The target is a putative restriction endonuclease domain-containing protein from Cyanobacteriota.

Target sequence: MVQNSPSPPINRLLKIAIIEVVSQTYRNEYSDKLIEYQDLGALYYVIYSSRCRRKPHLEIYKLVNGKYELQQGNPVWLPEIGLGIGCERGNYGGLTREWLYWYDAEGKRHSTSEEQIKEKVQEALTAQQEAKLARQEAKLAKQATQLAQQQAQRAQQRAQEEAQRAEKLAQRLRELGINPDNL

Starting minibinder: NSSDDEDENQIVDVILTVLGIIIRKFPDPDYIRDAIQILESLYMEVKSPEAKALIAAFIEELKRQ

Predicted complex (target, then binder):
């Protein structure tokens, strides 16, 4: 497979990074693929070996002056795409082992899709509980307001009844010729 | 074979996560079209039904952009 010139934009994605999962079987295909991707000009060649006992789980080659050079570290920083790539022990699909992950500029591991869903579910449960508490508080506040309005209405009614009683008394005193203002 | 499916599922998850991050940084329509073509090829290569479903959903999301 020989490509002498890049196609327009398609090659940008393919030229940045190629990720290959290596099976337990080792053949000359591994060395041939490394040379092939080097000749294609892929900037990074990433080999992830989940089950191999004789190799590191992760090998990252960077194209430097037309040749792949093995990079050191875990994670390895890929400045051209603004991400780190590495391995660490984690849980995926119920299996706890070393998995391949991406990292941000601070070295923090990006969440998998599985982890992001779990976080969103937990956030929804928390929001549901907060909404329930807010509804309970609003109900209690409404009940307190209604009780206070009842008490105010009863006090207003008592004041009106007292005012009517006082007015009746004043009217009776005037009918008897007594000035209620001199008492 | 279900263990092999989980390996394939995780690698596809890793690939889609990277692609999503890169496309967010470089939202070029031509680049998105090229990514769709790559993902359609990947869809044909993977064997896991879960991996196929993830790839298909991602392709549909890219087409909406």
């Amino acid at each position: 497979m020989v490509q002498n010139s890049p196609s327009p934009p398609i090659n940008r994605l393919l030229k940045i990074a190629i990720i290959e999962v290596v099976s337990q079987t080792y053949r000359n295909e591994y060395s041939d693929k490394l040379i092939e991707y080097q000749d294609l000009g892929a900037l990074y060649y990433v080999i992830y070996s989940s089950r191999c006992r004789r190799k590191p789980h992760l090998e990252i080659y960077k194209l430097v002056n037309g040749k792949y050079e093995l990079q050191q570290g875990n994670p390895v920083w890929l400045p051209e795409i603004g991400l780190g790539i590495g391995c660490e022990r984690g849980n995926y699909g119920g299996l706890t082992r070393e998995w391949l992950y991406w990292y941000d500029a601070e070295g923090k591991r990006h969440s998998t899709s599985e982890e992001q869903i779990k976080e969103k579910v937990q956030e929804a449960l928390t929001a549901q509980q907060e909404a329930k508490l807010a509804r309970q508080e609003a109900k209690l506040a409404k009940q307190a307001t209604q009780l206070a309005q009842q008490q105010a209405q009863r006090a207003q009614q008592r004041a009106q009844e007292e005012a009517q009683r006082a007015e009746k008394l004043a009217q009776r005193l005037r009918e008897l010729g007594i000035n209620p203002d001199n008492l | 074979n279900s263990s092999d499916d989980e390996d394939e599922n995780q690698i596809v998850d890793v690939i889609l996560t990277v692609l999503g991050i890169i496309i967010r940084k470089f939202p070029d329509p031509d680049y998105i079209r090229d990514a769709i073509q790559i993902l359609e090829s990947l869809y044909m290569e993977v064997k896991s039904p879960e991996a196929k479903a993830l790839i298909a959903a991602f392709i549909e999301e890219l087409k909406r952009q």

All structures and effects described here come from computation, and none was measured in an experiment.

Q: Tell me if Q10H+T17I compromises binding.

A: It doesn't; predicted binding is far stronger, and this mutant becomes the baseline. Both swaps lie in the binder's first helix. Like the glutamine, H10 rests against the target's Y92 and W99 and hydrogen-bonds to the backbone of L100, but it also packs against L100. T17 had no stable contact, whereas I17 meets the target's W102 and T112. A polar ring and a nonpolar branch plausibly suit this aromatic surface, though their contributions cannot be separated.

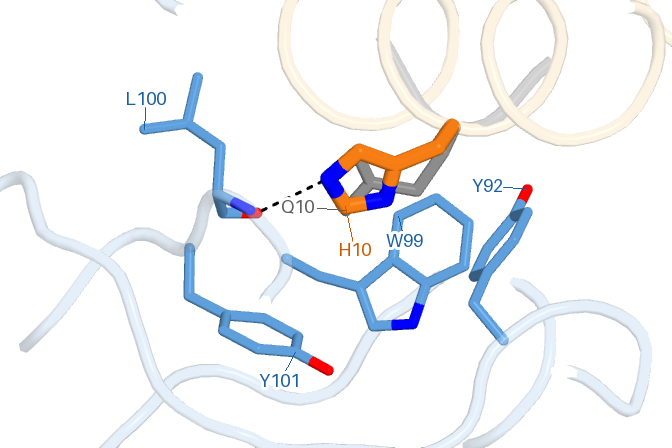
Q10H near the target's Y92, W99 and L100, with the old side chain gray, the new one orange and target residues blue. These views use one predicted model apiece and draw its polar contacts as dashes; a bond that most other predictions lack is treated as absent in the text.

Q: Does N9M do anything to binding at all?

A: Not really; it is predicted to be neutral, so the baseline stays. This first-helix position keeps its backbone hydrogen bond to the target's Y92 but stops packing against it, while the binder's Y31 and D34 pick up the target's R12 and N11, respectively. A bond made by the backbone can survive a new side chain, which may explain the tolerance.

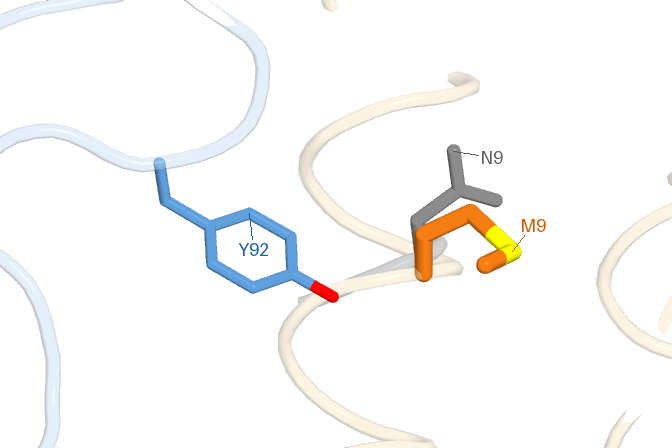
N9M beside the target's Y92.

Q: Does the S3Y+H10F mutant outperform the baseline at binding?

A: No, it is predicted to underperform and is dropped. Near the start of the first helix, S3 hydrogen-bonded to the target's R51, while Y3 only grazes R51 and R97. F10 keeps the histidine's packing partners and adds the target's Y48, but phenylalanine has no polar side-chain atoms, and the bond to the L100 backbone disappears. The binder's N9 and I11 also lose some packing. Either swap could be responsible.

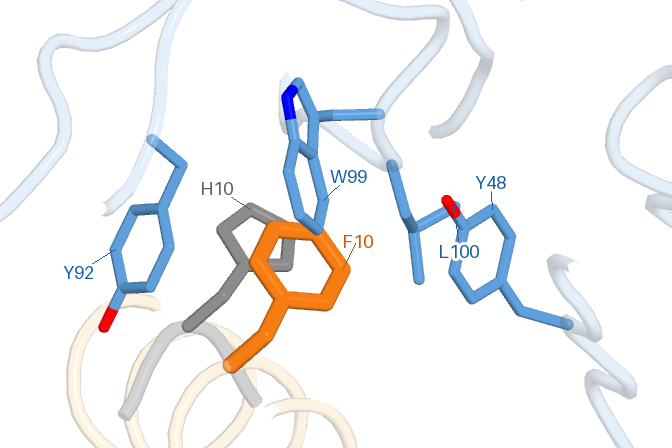
H10F among the target's Y48, Y92, W99 and L100.

Q: Is the effect of I15A on affinity enhancing, neutral or detrimental?

A: Detrimental, the prediction says, so I15 stays. Neither side chain holds a stable target contact from this first-helix site. Elsewhere, the binder's H10 gains the target's Y101 and I17 loses W102. Isoleucine may support the helix's placement indirectly, but its own contacts do not explain the result.

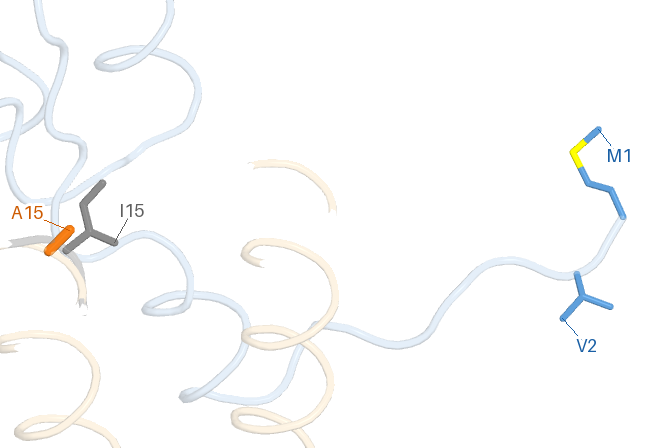
I15A with the target's M1 and V2.

Q: Is V14W+D34Y likely to harm binding?

A: No, it is likely neutral, and the baseline is unchanged. In the first helix, V14 packs against the target's L100 and W102, with a backbone hydrogen bond to W102. The much larger W14 keeps all this, reaches V21, I85 and Y101, and bonds to the Y101 backbone. In the second helix, Y34 meets the target's L14, where D34 had no lasting partner. The extra contact brings no predicted advantage.

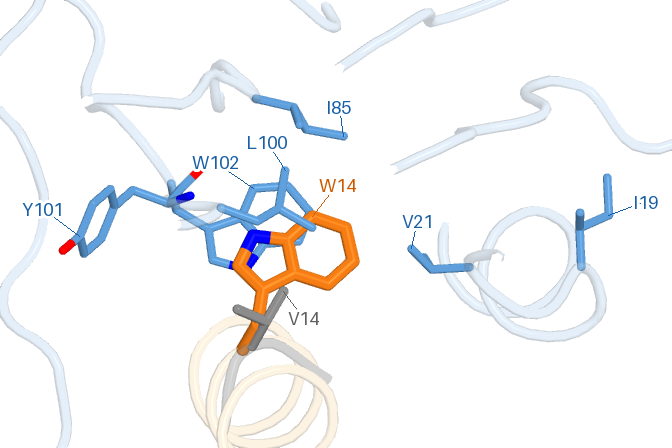
V14W among the target's V21, I85, L100, Y101 and W102.

Q: I need a binder at least as good as the baseline. Does D13P clear that bar?

A: No, it falls far short in the prediction and is discarded. The binder's D13 packs against the target's S113 and hydrogen-bonds to both its side chain and its backbone. With proline, no reliable bound arrangement emerges. Proline cannot reproduce those side-chain bonds and tends to disrupt helices, so it probably damages both the contact and the first helix that presents it.

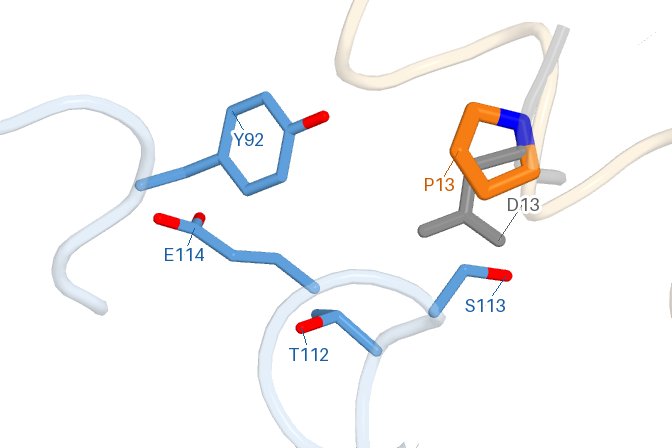
D13P near the target's Y92, T112, S113 and E114.

Q: Tell me whether S3R+L42N compromises binding.

A: Yes, predicted binding suffers, and the baseline stands. R3 gives up the serine's hydrogen bond to the target's R51 and finds no stable replacement. In the second helix, L42 brushed the target's M1, N42 brushes I10, and the binder shifts on the target. A positive charge may be unwelcome near the target's arginines, although L42N could also be the cause.

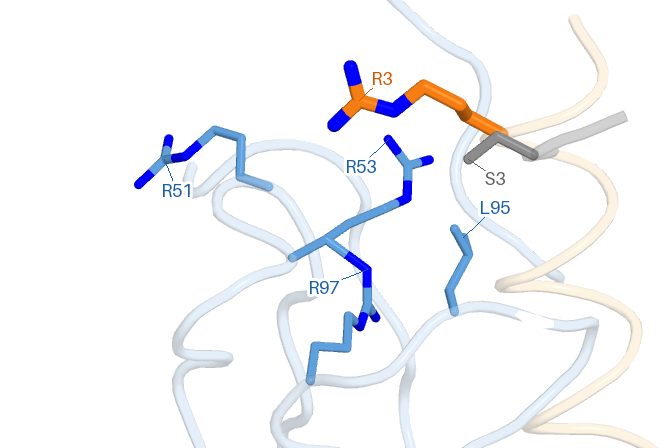
S3R near the target's R51, R53, L95 and R97.

Q: Does D13N+I22L make any difference to binding?

A: Yes, it greatly weakens predicted binding, and neither swap is kept. N13 still hydrogen-bonds to the target's S113 but loses the bond to its backbone and packs against T112 instead. Farther along the first helix, L22 packs against the target's L13 and I81, where I22 only skimmed I81. Asparagine replaces one of aspartate's accepting oxygens with a donor group, which may spoil the fit to S113, but this pair does not isolate that effect.

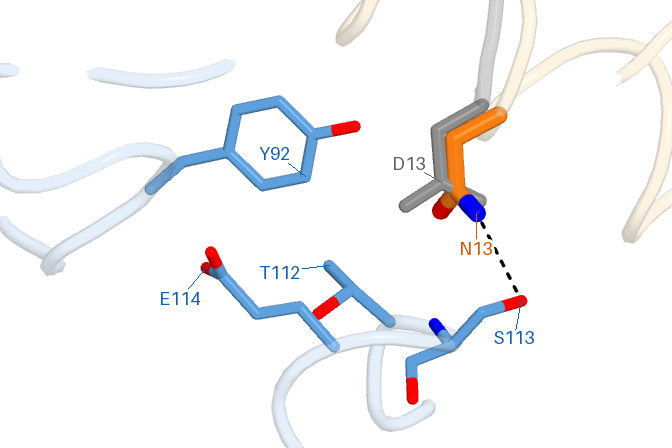
D13N near the target's Y92, T112, S113 and E114.

Q: Does the S3T mutant bind better than the baseline?

A: No, they are predicted to perform alike, so serine remains. Threonine also carries a hydroxyl, yet it forms no stable target contact. The serine's hydrogen bond to the target's R51 therefore seems dispensable.

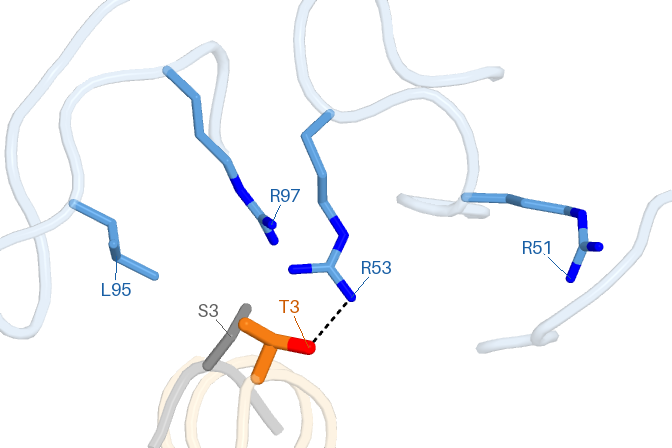
S3T with the target's R51, R53, L95 and R97.

Q: How would you classify D13K for affinity: enhancing, neutral or detrimental?

A: Detrimental by prediction, and it is set aside. The long, positive lysine abandons the target's S113, hydrogen-bonds to Y92 and packs against T112 and I117. The binder moves, its L16 and I17 reaching the target's I117 and Q116 while its N9 loses Y92. The new contacts apparently cannot replace the short aspartate's hold on S113.

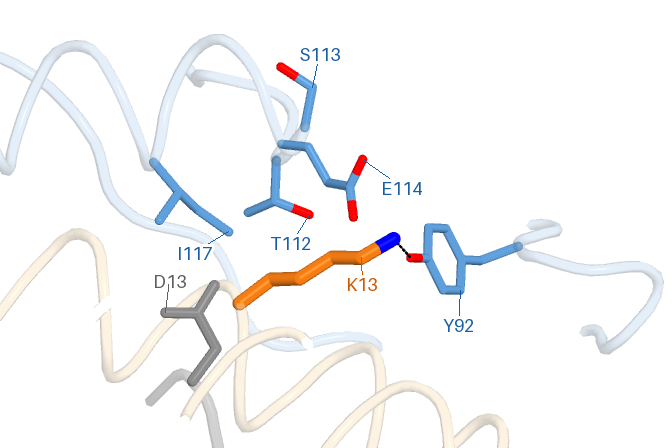
D13K near the target's Y92, T112, S113 and I117.

Q: Is S3E likely to be harmful to binding?

A: No, it is likely neutral, and the baseline holds. Glutamate trades the serine's hydrogen bond to the target's R51 for a salt bridge with R97. The charges are complementary, but salt bridges must compete with water, which may be why no gain is predicted.

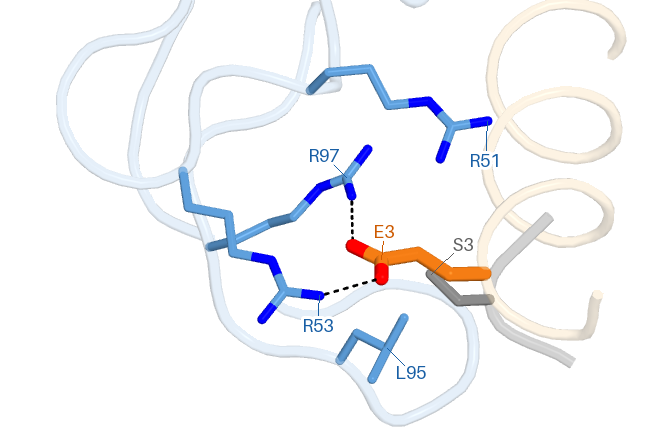
S3E beside the target's R51, R53, L95 and R97.

Q: I want to at least match the baseline. Does I21M+I38V manage that?

A: No, its predicted binding falls short, and it is dropped. In the first helix, the flexible M21 packs against the target's L83 just as the branched I21 did. In the second, shortening I38 to valine removes a faint touch on the target's Q3. These small contact changes do not explain the loss or show which swap caused it.

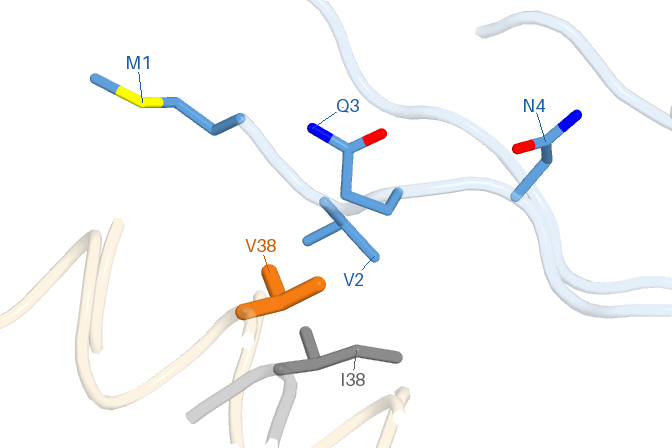
I38V with the target's M1, V2, Q3 and N4.

Q: Tell me if V18G compromises binding.

A: It doesn't; it strengthens predicted binding and becomes the baseline. V18, in the first helix, packed against the target's L83 and W102, which glycine hardly reaches. Meanwhile, the binder's K25 gains a hydrogen bond to the backbone of the target's G82, and N9 stops packing against Y92. Glycine usually costs helix stability, but removing the side chain may let this helix settle better against the target.

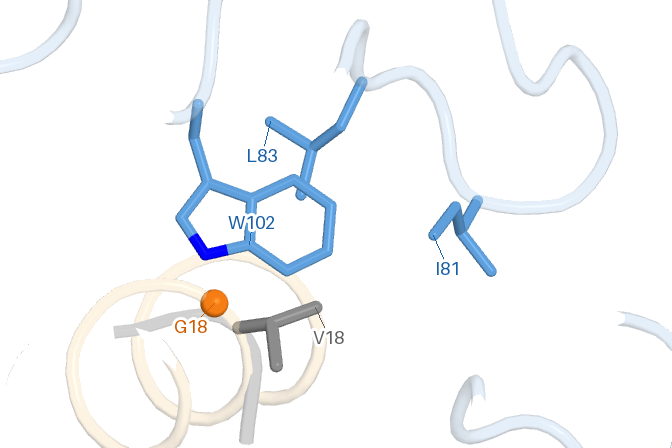
V18G near the target's I81, L83 and W102.

Q: Does I22M+A35L do anything to binding?

A: Not really; the prediction is about level, so the V18G baseline stays. I22 now packs against the target's I81 and L83, and methionine keeps only I81. In the second helix, L35 grazes the target's L13, where alanine had no stable contact. The binder shifts and its E6 meets the target's L95, so small gains and losses may cancel.

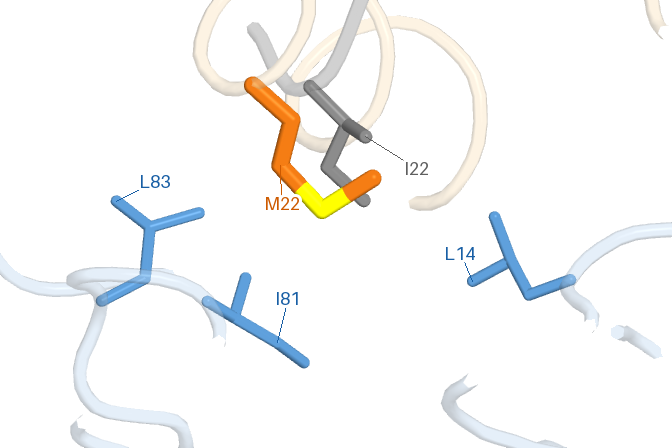
I22M near the target's L14, I81 and L83.

Q: Does the H10F+D13T mutant outperform the baseline?

A: No, it is predicted to underperform by a wide margin and is discarded. F10 again adds the target's Y48 while losing the bond to the L100 backbone. T13 keeps the aspartate's packing against the target's Y92 but loses all contact with S113, and the binder shifts. Losing polar anchors at both positions is a plausible cause, though the share of each is unknown.

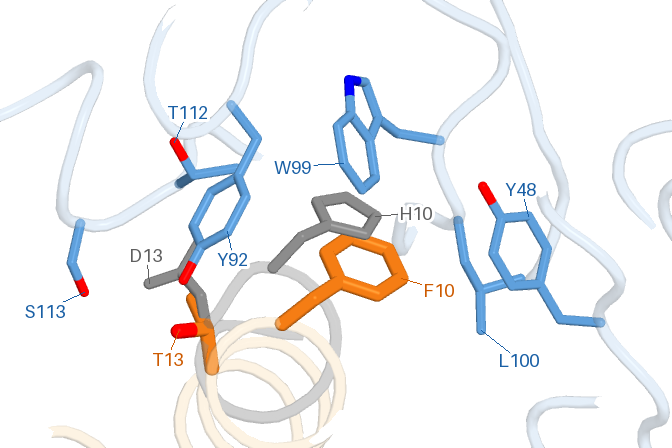
H10F+D13T with the target's Y48, Y92, W99, L100, T112 and S113.

Q: Classify the effect of S3E+I21S on affinity: enhancing, neutral or detrimental?

A: Enhancing, according to the prediction, and it becomes the baseline. S3 had no stable contact in the V18G design, but E3 forms salt bridges with the target's R51 and R97 and packs against R51 and L95. I21 packed against the target's L83 and H110; the smaller S21 keeps L83 and hydrogen-bonds to the I81 backbone. The binder shifts, bringing its E6 onto the target's G93 and L95, while K25 loses its bond to G82. S3E alone was neutral on the earlier baseline, which hints that S21 or the combination matters, but I21S was never tried alone.

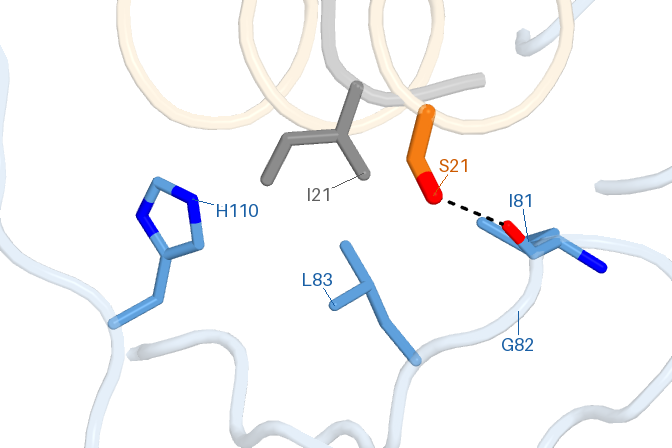
I21S near the target's I81, G82, L83 and H110.

The best design overall carries S3E+Q10H+T17I+V18G+I21S. It has a confidently modelled interface and is predicted to bind far better than the starting design.

Final sequence: NSEDDEDENHIVDVILIGLGSIIRKFPDPDYIRDAIQILESLYMEVKSPEAKALIAAFIEELKRQ

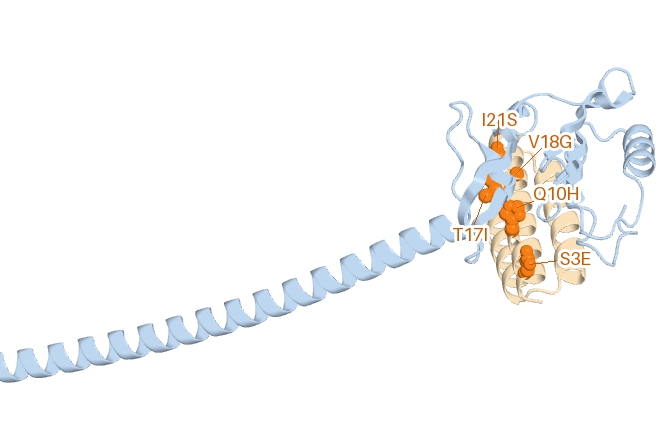
The final complex, with the target pale blue, the binder pale orange and side chains that differ from the start as orange spheres.

Against this target, the predictions favor a binder whose first helix carries most of the interface. Its acidic E3, D4 and D7 face the target's R51 and R97, although acid at position 3 did not help on its own. H10 combines packing against the target's Y92 and W99 with a bond to the L100 backbone, and D13 anchors to the target's S113. Nonpolar side chains at binder positions 14 and 17 cover the target's W102. Near the target's I81 and L83, the predictions favor small residues: glycine at 18 and, together with E3, serine at 21. The binder's I15, L19, I22, Y31 and I38 add packing around the target's L13 and L14.

Above all, the predictions argue against replacing the binder's D13, since every mutant that did so fared worse. They also disfavor trimming I15 to alanine and, less conclusively because these came in paired swaps, phenylalanine at 10 and tyrosine or arginine at 3. Bulkier side chains that add contacts, as in V14W+D34Y, need not improve predicted binding.